User: A tryptophan on one helix stands out in a site rich in methionine, leucine and proline. The target is a bacterial protein containing an extradiol ring-cleavage dioxygenase LigAB LigA subunit domain.

Its sequence is: MSLNAVEKVFWEFGTDPDRIAAFRADPDGYLAPYRLEPDERDMVKRVDLKALAERGVSTLLTMMVWPMLKGPEGMPFSYLEHMNGGVMPPFPGMPPQS

The starting 88-residue minibinder is: NRDEESAKILVYLIKQFGSNDKDFQEVLKKLAELVGQDEDAVQKILDEGEKKVKDRDTKILIKILKMFLSYFPGSPKFRARFVYDLNQ

Structure prediction before any mutation:
């Protein structure tokens, strides 16, 4: 149930760019209507997408919201690094070559 | 260098998370024709595809493509790698 609330938060970020601005201006106020557990709310506020994905939040949703919350600069590498605990993962079949 | 790696990763994501949905496959066919040549048309094709596909995950993937391809507006190196890998 609470995972559905996290995924609804992320899905709705994708529907309206004004939601990102509202979330940044008042994270607690923006999240208040969602039925989030306290630890889930904290993870969303600090953009801990790795932790949320480990709990079962859709990988696609975390990938969608990352550039929205952290900026598109550095994509896809910034997302991959975050999801791999701060270390750039070996990408299957193509790490550091063209 | 980053252009080719970015294209490889994007195609990997398409192959990993893409669906057999006919409307999505048509989007991919049109992207192969237009990426790096007509970026306004790319965005229009992605907008249309997002509306046609029914599956939530496929809609999310199209939203990811829209943002990624907006940031990478189809350099020649990006296009060449994208088209080659997509056809593999």
């Amino acid at each position: 149930m609470s995972l559905n609330a996290v995924e609804k938060v992320f899905w709705e970020f994708g529907t309206d760019p004004d939601r990102i601005a509202a979330f940044r201006a008042d994270p607690d106020g923006y999240l208040a209507p969602y039925r989030l557990e306290p630890d889930e709310r904290d993870m969303v506020k600090r953009v801990d997408l790795k932790a949320l994905a480990e709990r079962g939040v859709s990988t696609l949703l975390t990938m969608m919201v990352w550039p929205m919350l952290k900026g598109p600069e550095g994509m896809p590498f910034s997302y991959l690094e975050h999801m791999n605990g701060g270390v750039m993962p070996p990408f299957p079949g193509m790490p550091p070559q063209s | 260098n980053r252009d080719e790696e970015s294209a490889k990763i994007l195609v990997y994501l398409i192959k990993q998370f893409g669906s057999n949905d006919k409307d999505f496959q048509e989007v991919l066919k049109k992207l192969a024709e237009l990426v790096g040549q007509d970026e306004d048309a790319v965005q229009k094709i992605l907008d249309e595809g997002e509306k046609k596909v029914k599956d939530r995950d496929t809609k999310i993937l199209i939203k990811i493509l829209k943002m990624f391809l907006s940031y990478f507006p189809g350099s020649p190196k990006f296009r060449a790698r994208f088209v080659y890998d997509l056809n593999q």

How do they meet?

Advisor: All structures and binding outcomes here are computed, not measured. The binder's fourth helix lies against target Trp11, Leu60 and Met64, with binder Arg56 forming a salt bridge to target Glu7. Its first helix covers target Met63, Pro76 and Phe77. Each design is compared with the parent sequence, meaning the best one so far.

User: Does the E5M/Y12Q design show enhanced predicted affinity over the starting sequence?

Advisor: Yes, predicted affinity is enhanced. On the first helix, binder Glu5 touches only target Phe77, whereas Met5 also reaches Phe91, Gly93, Met94 and Pro95. Binder Tyr12 grazes target Pro92, and Gln12 has no lasting contact. A flexible, nonpolar methionine plausibly suits this greasy patch better than a charge, though either replacement could contribute. Both enter the parent sequence.

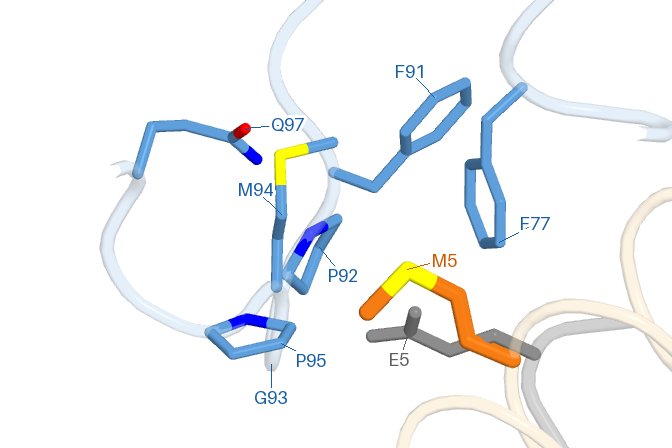
E5M near target Phe77, Phe91 and Met94, with the old side chain gray, the new one orange and target residues blue. Dashes in these pictures mark polar contacts in a single prediction; the text goes by what most predictions agree on, which may be fewer bonds.

User: If we introduce F17M/R56Y, should we expect the binder to improve?

Advisor: No, expect a steep decline. In the parent sequence, Phe17 rests on target Thr59, Leu60 and Met63, while Arg56 pairs with target Glu7 and lies against Trp11. The design cannot be placed reliably, so its contacts are unknown. Losing the phenyl ring, the positive charge or both may be responsible.

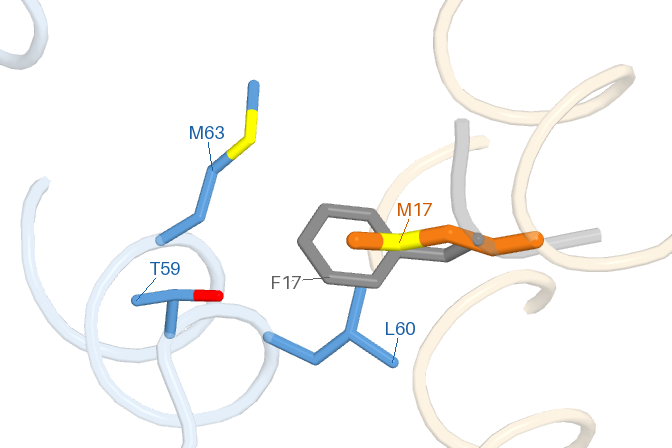
F17M beside target Thr59, Leu60 and Met63.

User: In what direction, if any, would M5I/D57I move predicted binding?

Advisor: Sharply downward, by prediction. Binder Met5 spans the target patch around Phe77 and Phe91, and binder Asp57 touches target Leu60. No dependable arrangement emerges with the isoleucines. A branched side chain may lack methionine's reach, but the change at 57 could matter as much.

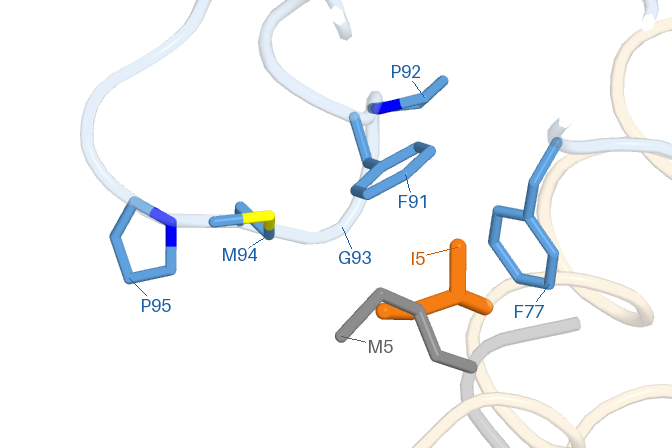
M5I beside target Phe77, Phe91 and Met94.

User: Does modelled binding survive R56K/L61E intact?

Advisor: No, it is predicted to weaken greatly, and the binder's placement becomes uncertain. Lysine keeps the charge of binder Arg56 but lacks its flat guanidinium group, which can suit both target Glu7 and Trp11. Glutamate puts a charge where binder Leu61 meets target Leu60, probably an unwelcoming spot.

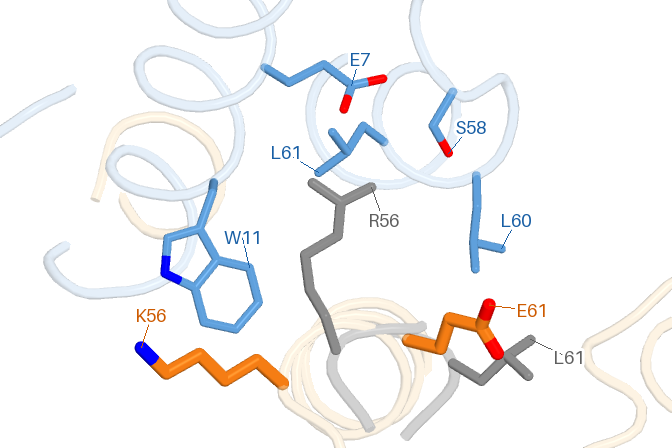
R56K/L61E overlaid on the parent sequence's pose, near target Glu7, Trp11 and Leu60.

User: Is R56V/Y71K predicted to enhance affinity over the parent sequence?

Advisor: No, predicted affinity is greatly diminished, with no trustworthy complex to inspect. Valine cannot reproduce binder Arg56's salt bridge to target Glu7, and lysine removes the ring that binder Tyr71 sets against target Pro72. Either loss might explain the result.

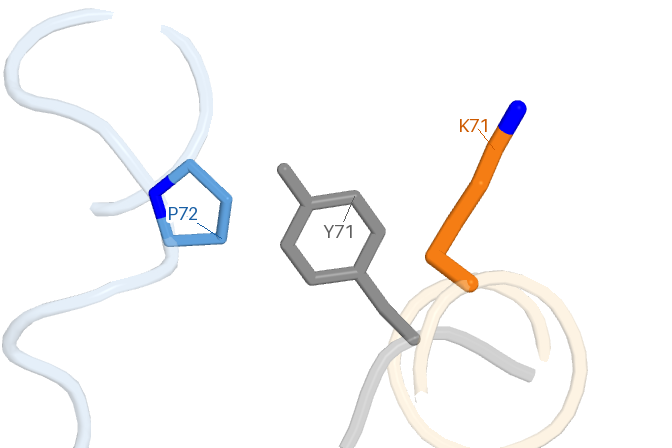
Y71K overlaid on the parent sequence's pose, beside target Pro72.

User: Should we expect an improvement from L13Y/R56P?

Advisor: No, expect a large decline. Binder Leu13 sits against target Met63, where tyrosine would need more room. Proline at binder position 56 gives up the pairing with target Glu7 and may disturb the fourth helix. These are inferences, since the design finds no convincing placement.

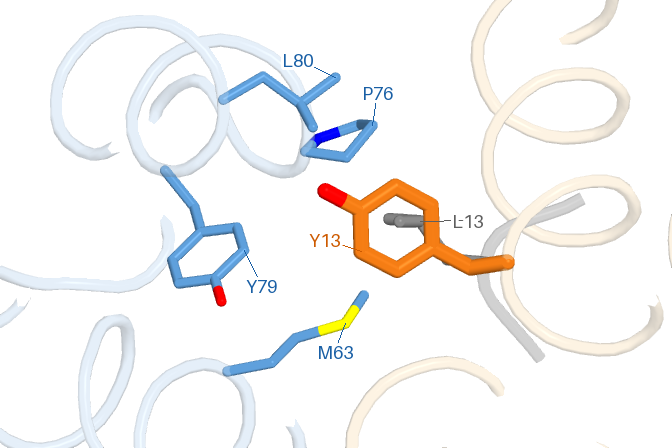
L13Y among target Met63, Pro76, Tyr79 and Leu80.

User: Which way, if at all, would I64V/F68V move computed binding?

Advisor: Far downward in the prediction. On the fourth helix, Val64 still touches target Met63 and Met64, and Val68 still touches Met75, as their predecessors do. Elsewhere, binder Leu10 loses target Pro76. The smaller side chains may reach the same partners while filling the space less well.

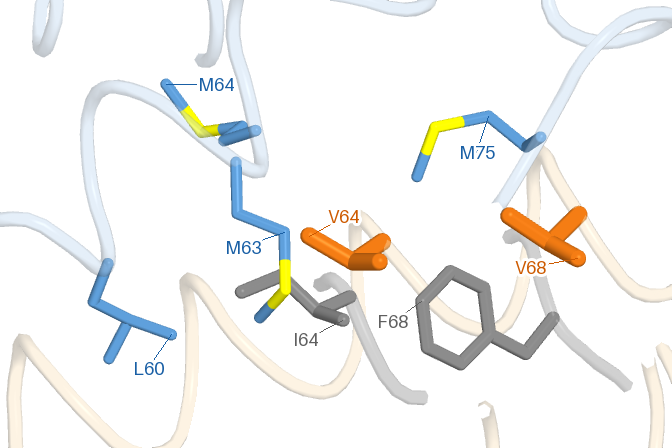
I64V/F68V near target Met63, Met64 and Met75.

User: Does predicted binding hold up under L13V/Y71S?

Advisor: No, it is expected to weaken severely. Val13 keeps leucine's contact with target Met63, but Ser71 loses tyrosine's hold on Pro72. Binder Phe68 gains target Pro76, while binder Leu10, Phe17 and Leu61 lose target Pro76, Met63 and Leu60, respectively. Shrinking both residues seems to loosen packing along both helices.

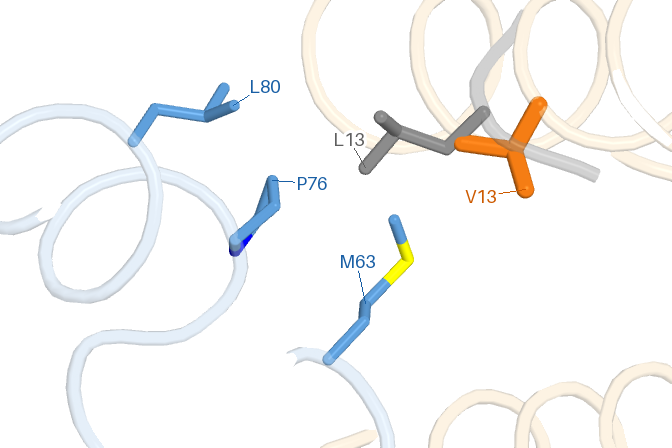
L13V near target Met63, Pro76 and Leu80.

User: Does F17Y/I60W show higher modelled affinity than the parent sequence?

Advisor: No, modelled affinity is much lower. Binder Ile60 nestles among target Trp11, Leu60, Leu61 and Met64, where tryptophan may be too bulky. Tyrosine adds a hydroxyl to binder Phe17, which faces a mostly nonpolar surface. Without a reliable structure, neither explanation can be singled out.

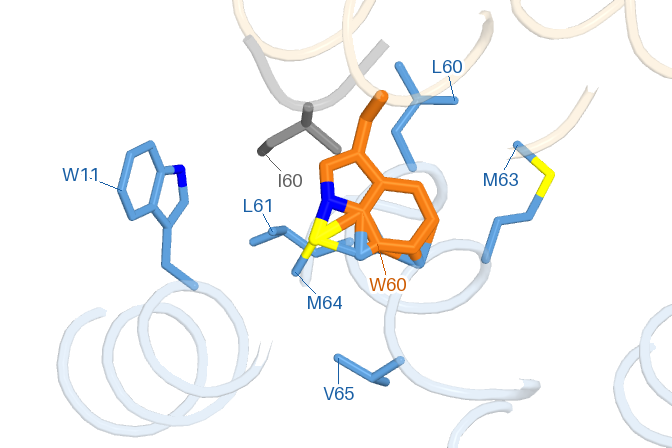
I60W among target Trp11, Leu60, Leu61 and Met64.

User: If we introduce R2N/L13W, should the binder be expected to improve?

Advisor: No, expect a decline. Binder Arg2 leans on target Phe77, and Asn2 lets go. Trp13 keeps leucine's contact with target Met63 and adds Pro76, Tyr79 and Leu80. Wider contact does not guarantee a better design: the large ring may fit awkwardly, or losing Arg2 may outweigh any benefit.

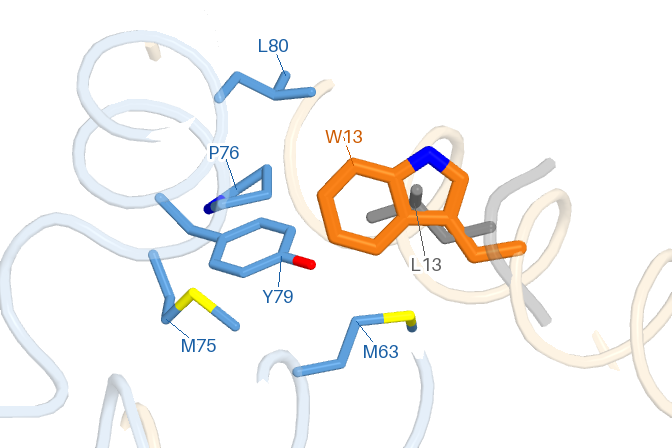
L13W among target Met63, Pro76, Tyr79 and Leu80.

User: In what direction, if any, would I9V/F17L shift predicted binding?

Advisor: Steeply downward, as computed. On the first helix, Val9 retains target Pro76 and Phe91 but loses isoleucine's contact with Phe77. Leu17 retains target Leu60 and Met63 but loses phenylalanine's contact with Thr59. Binder Leu13 picks up target Leu80, apparently too little to offset the trimmed side chains.

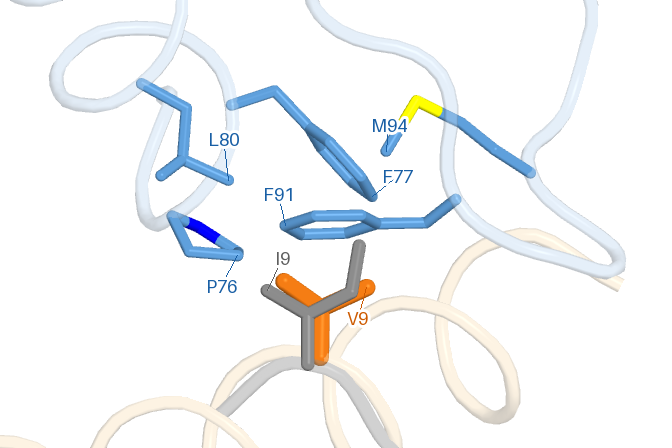
I9V near target Pro76, Phe77 and Phe91.

User: Does modelled binding survive L10Y/I60V intact?

Advisor: Yes, and it is predicted to improve. Binder Leu10 touches target Pro76, while Tyr10 keeps that contact, lies against Met75 and hydrogen-bonds to the Met75 backbone. Val60 retains isoleucine's target partners, Trp11, Leu60, Leu61 and Met64. Binder Ser6 also gains target Pro76, and binder Arg56 gains target Leu61. The hydrogen bond is a plausible cause, but valine might also let the helix settle better. Both replacements join the parent sequence.

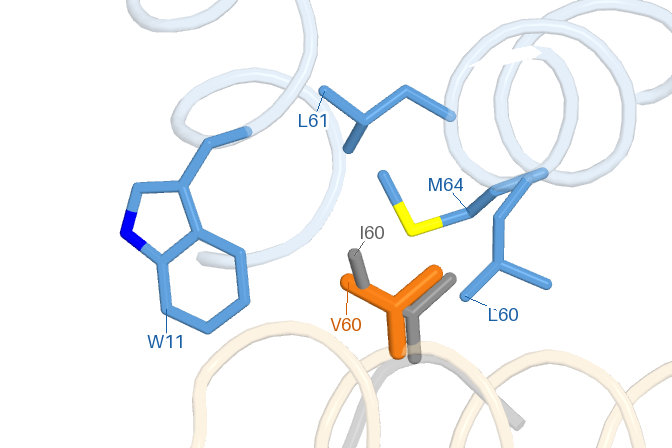
I60V among target Trp11, Leu60, Leu61 and Met64.

User: Does S6A/M67I show enhanced predicted affinity over this new parent sequence?

Advisor: No, predicted affinity falls a long way. Ala6 adds target Phe77 to serine's contact with Pro76. However, binder Met67 spans target Met64, Pro67 and Met68, and Ile67 reaches only Pro67. Binder Tyr10 loses its hydrogen bond, and binder Phe68 and Tyr71 lose target Met63 and Met75, respectively, suggesting a wider shift.

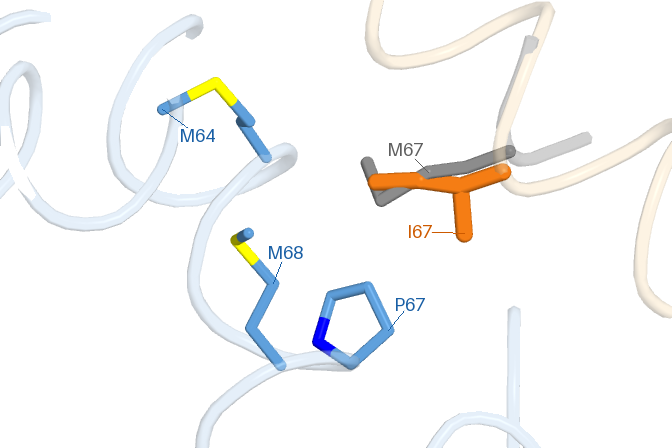
M67I beside target Met64, Pro67 and Met68.

User: Should we expect M67I/F72Y to improve the binder?

Advisor: No, expect a large decline. Ile67 touches target Pro67 and Met68 but again misses Met64. Binder position 72, in a loop, makes no persistent contact with either ring. Binder Lys63 gains packing against target Gly14, while Tyr10's hydrogen bond and Arg56's contact with target Leu61 disappear. The shared M67I is the likeliest cause, perhaps through its shorter reach, although it is not tested alone.

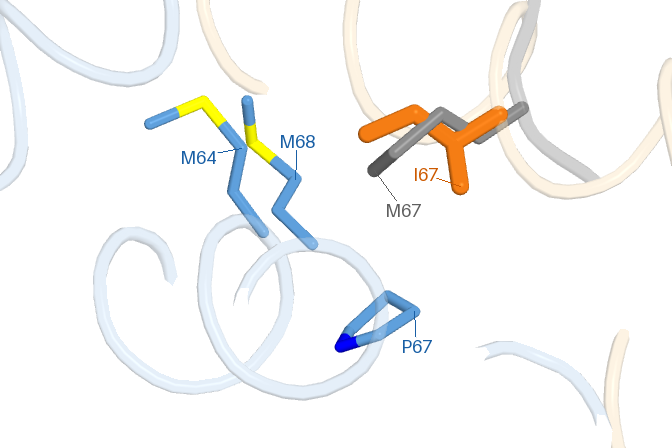
M67I with target Met64, Pro67 and Met68.

User: Which way, if any, would F68T/R81A move computed binding?

Advisor: Strongly downward, by prediction. Binder Phe68 touches target Met63 and Met75, whereas the small, polar Thr68 holds neither. Position 81, on the binder's fifth helix, has no stable contact before or after. Binder Tyr10 gains target Met63 but loses its hydrogen bond, and binder Arg56 and Met67 lose target Leu61 and Pro67, respectively. The missing ring probably matters, though R81A could affect the fold.

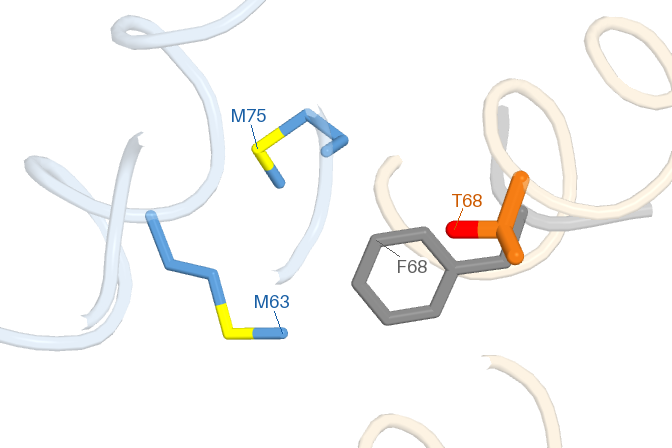
F68T near target Met63 and Met75.

User: Does predicted binding come through Y10V/R56F intact?

Advisor: No, it is expected to weaken drastically, and the design has no well-defined placement. Valine cannot supply binder Tyr10's hydrogen bond to target Met75. Phenylalanine might lie against target Trp11 as Arg56 does, but cannot pair with Glu7. Either missing polar link could contribute.

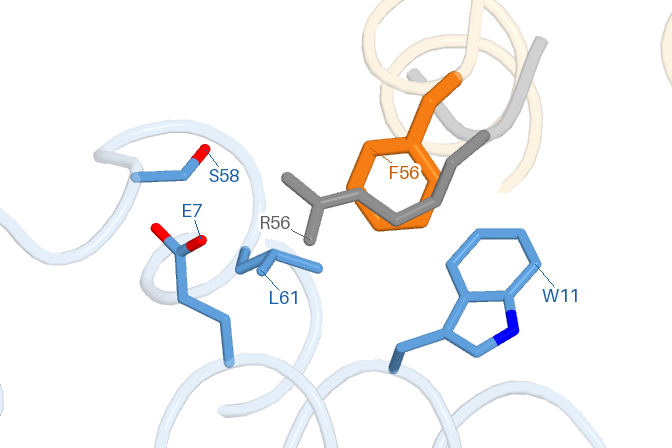
R56F near target Glu7, Trp11 and Leu61.

User: Which design comes out best overall?

Advisor: The one carrying E5M/L10Y/Y12Q/I60V. It is predicted to bind far better than the start, with a confidently modelled interface.

Its sequence is: NRDEMSAKIYVQLIKQFGSNDKDFQEVLKKLAELVGQDEDAVQKILDEGEKKVKDRDTKVLIKILKMFLSYFPGSPKFRARFVYDLNQ

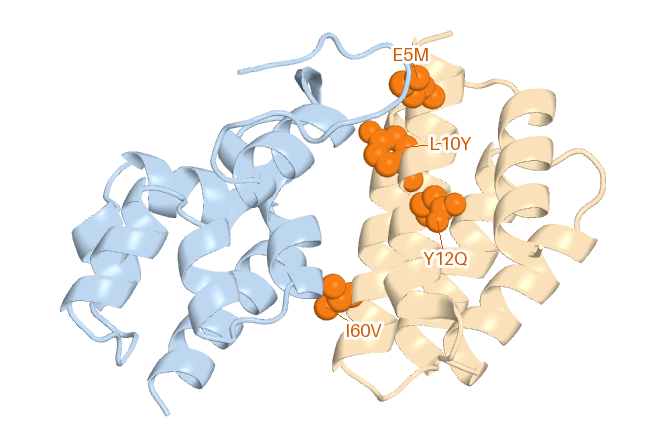
The whole final complex, with the target pale blue, the binder pale orange and the side chains of E5M/L10Y/Y12Q/I60V as orange spheres.

User: What does this target want from a binder?

Advisor: The predictions favor two closely fitted, largely nonpolar helices with a few polar anchors. Because replacements come in pairs, each position's preference is an inference.

On the binder's first helix, they favor Arg2 and a flexible Met5 against target Phe77, Ile9 over Pro76 and Phe77, and Tyr10 bonding to the target's Met75 backbone. A medium-sized Leu13 and an aromatic Phe17 cover target Met63.

On the fourth helix, they favor Arg56 against target Glu7 and Trp11, since every design replacing it loses a reliable placement. A compact aliphatic residue at 60 fits beside target Trp11, and binder Lys63 bonds to the target's Gly14 backbone. Binder Ile64, an unbranched Met67 and the rings of Phe68 and Tyr71 cover the target's methionines and prolines.

The predictions argue against shrinking those last four side chains, putting large rings at binder positions 13 or 60, placing a charge at 61, or giving up the salt bridge.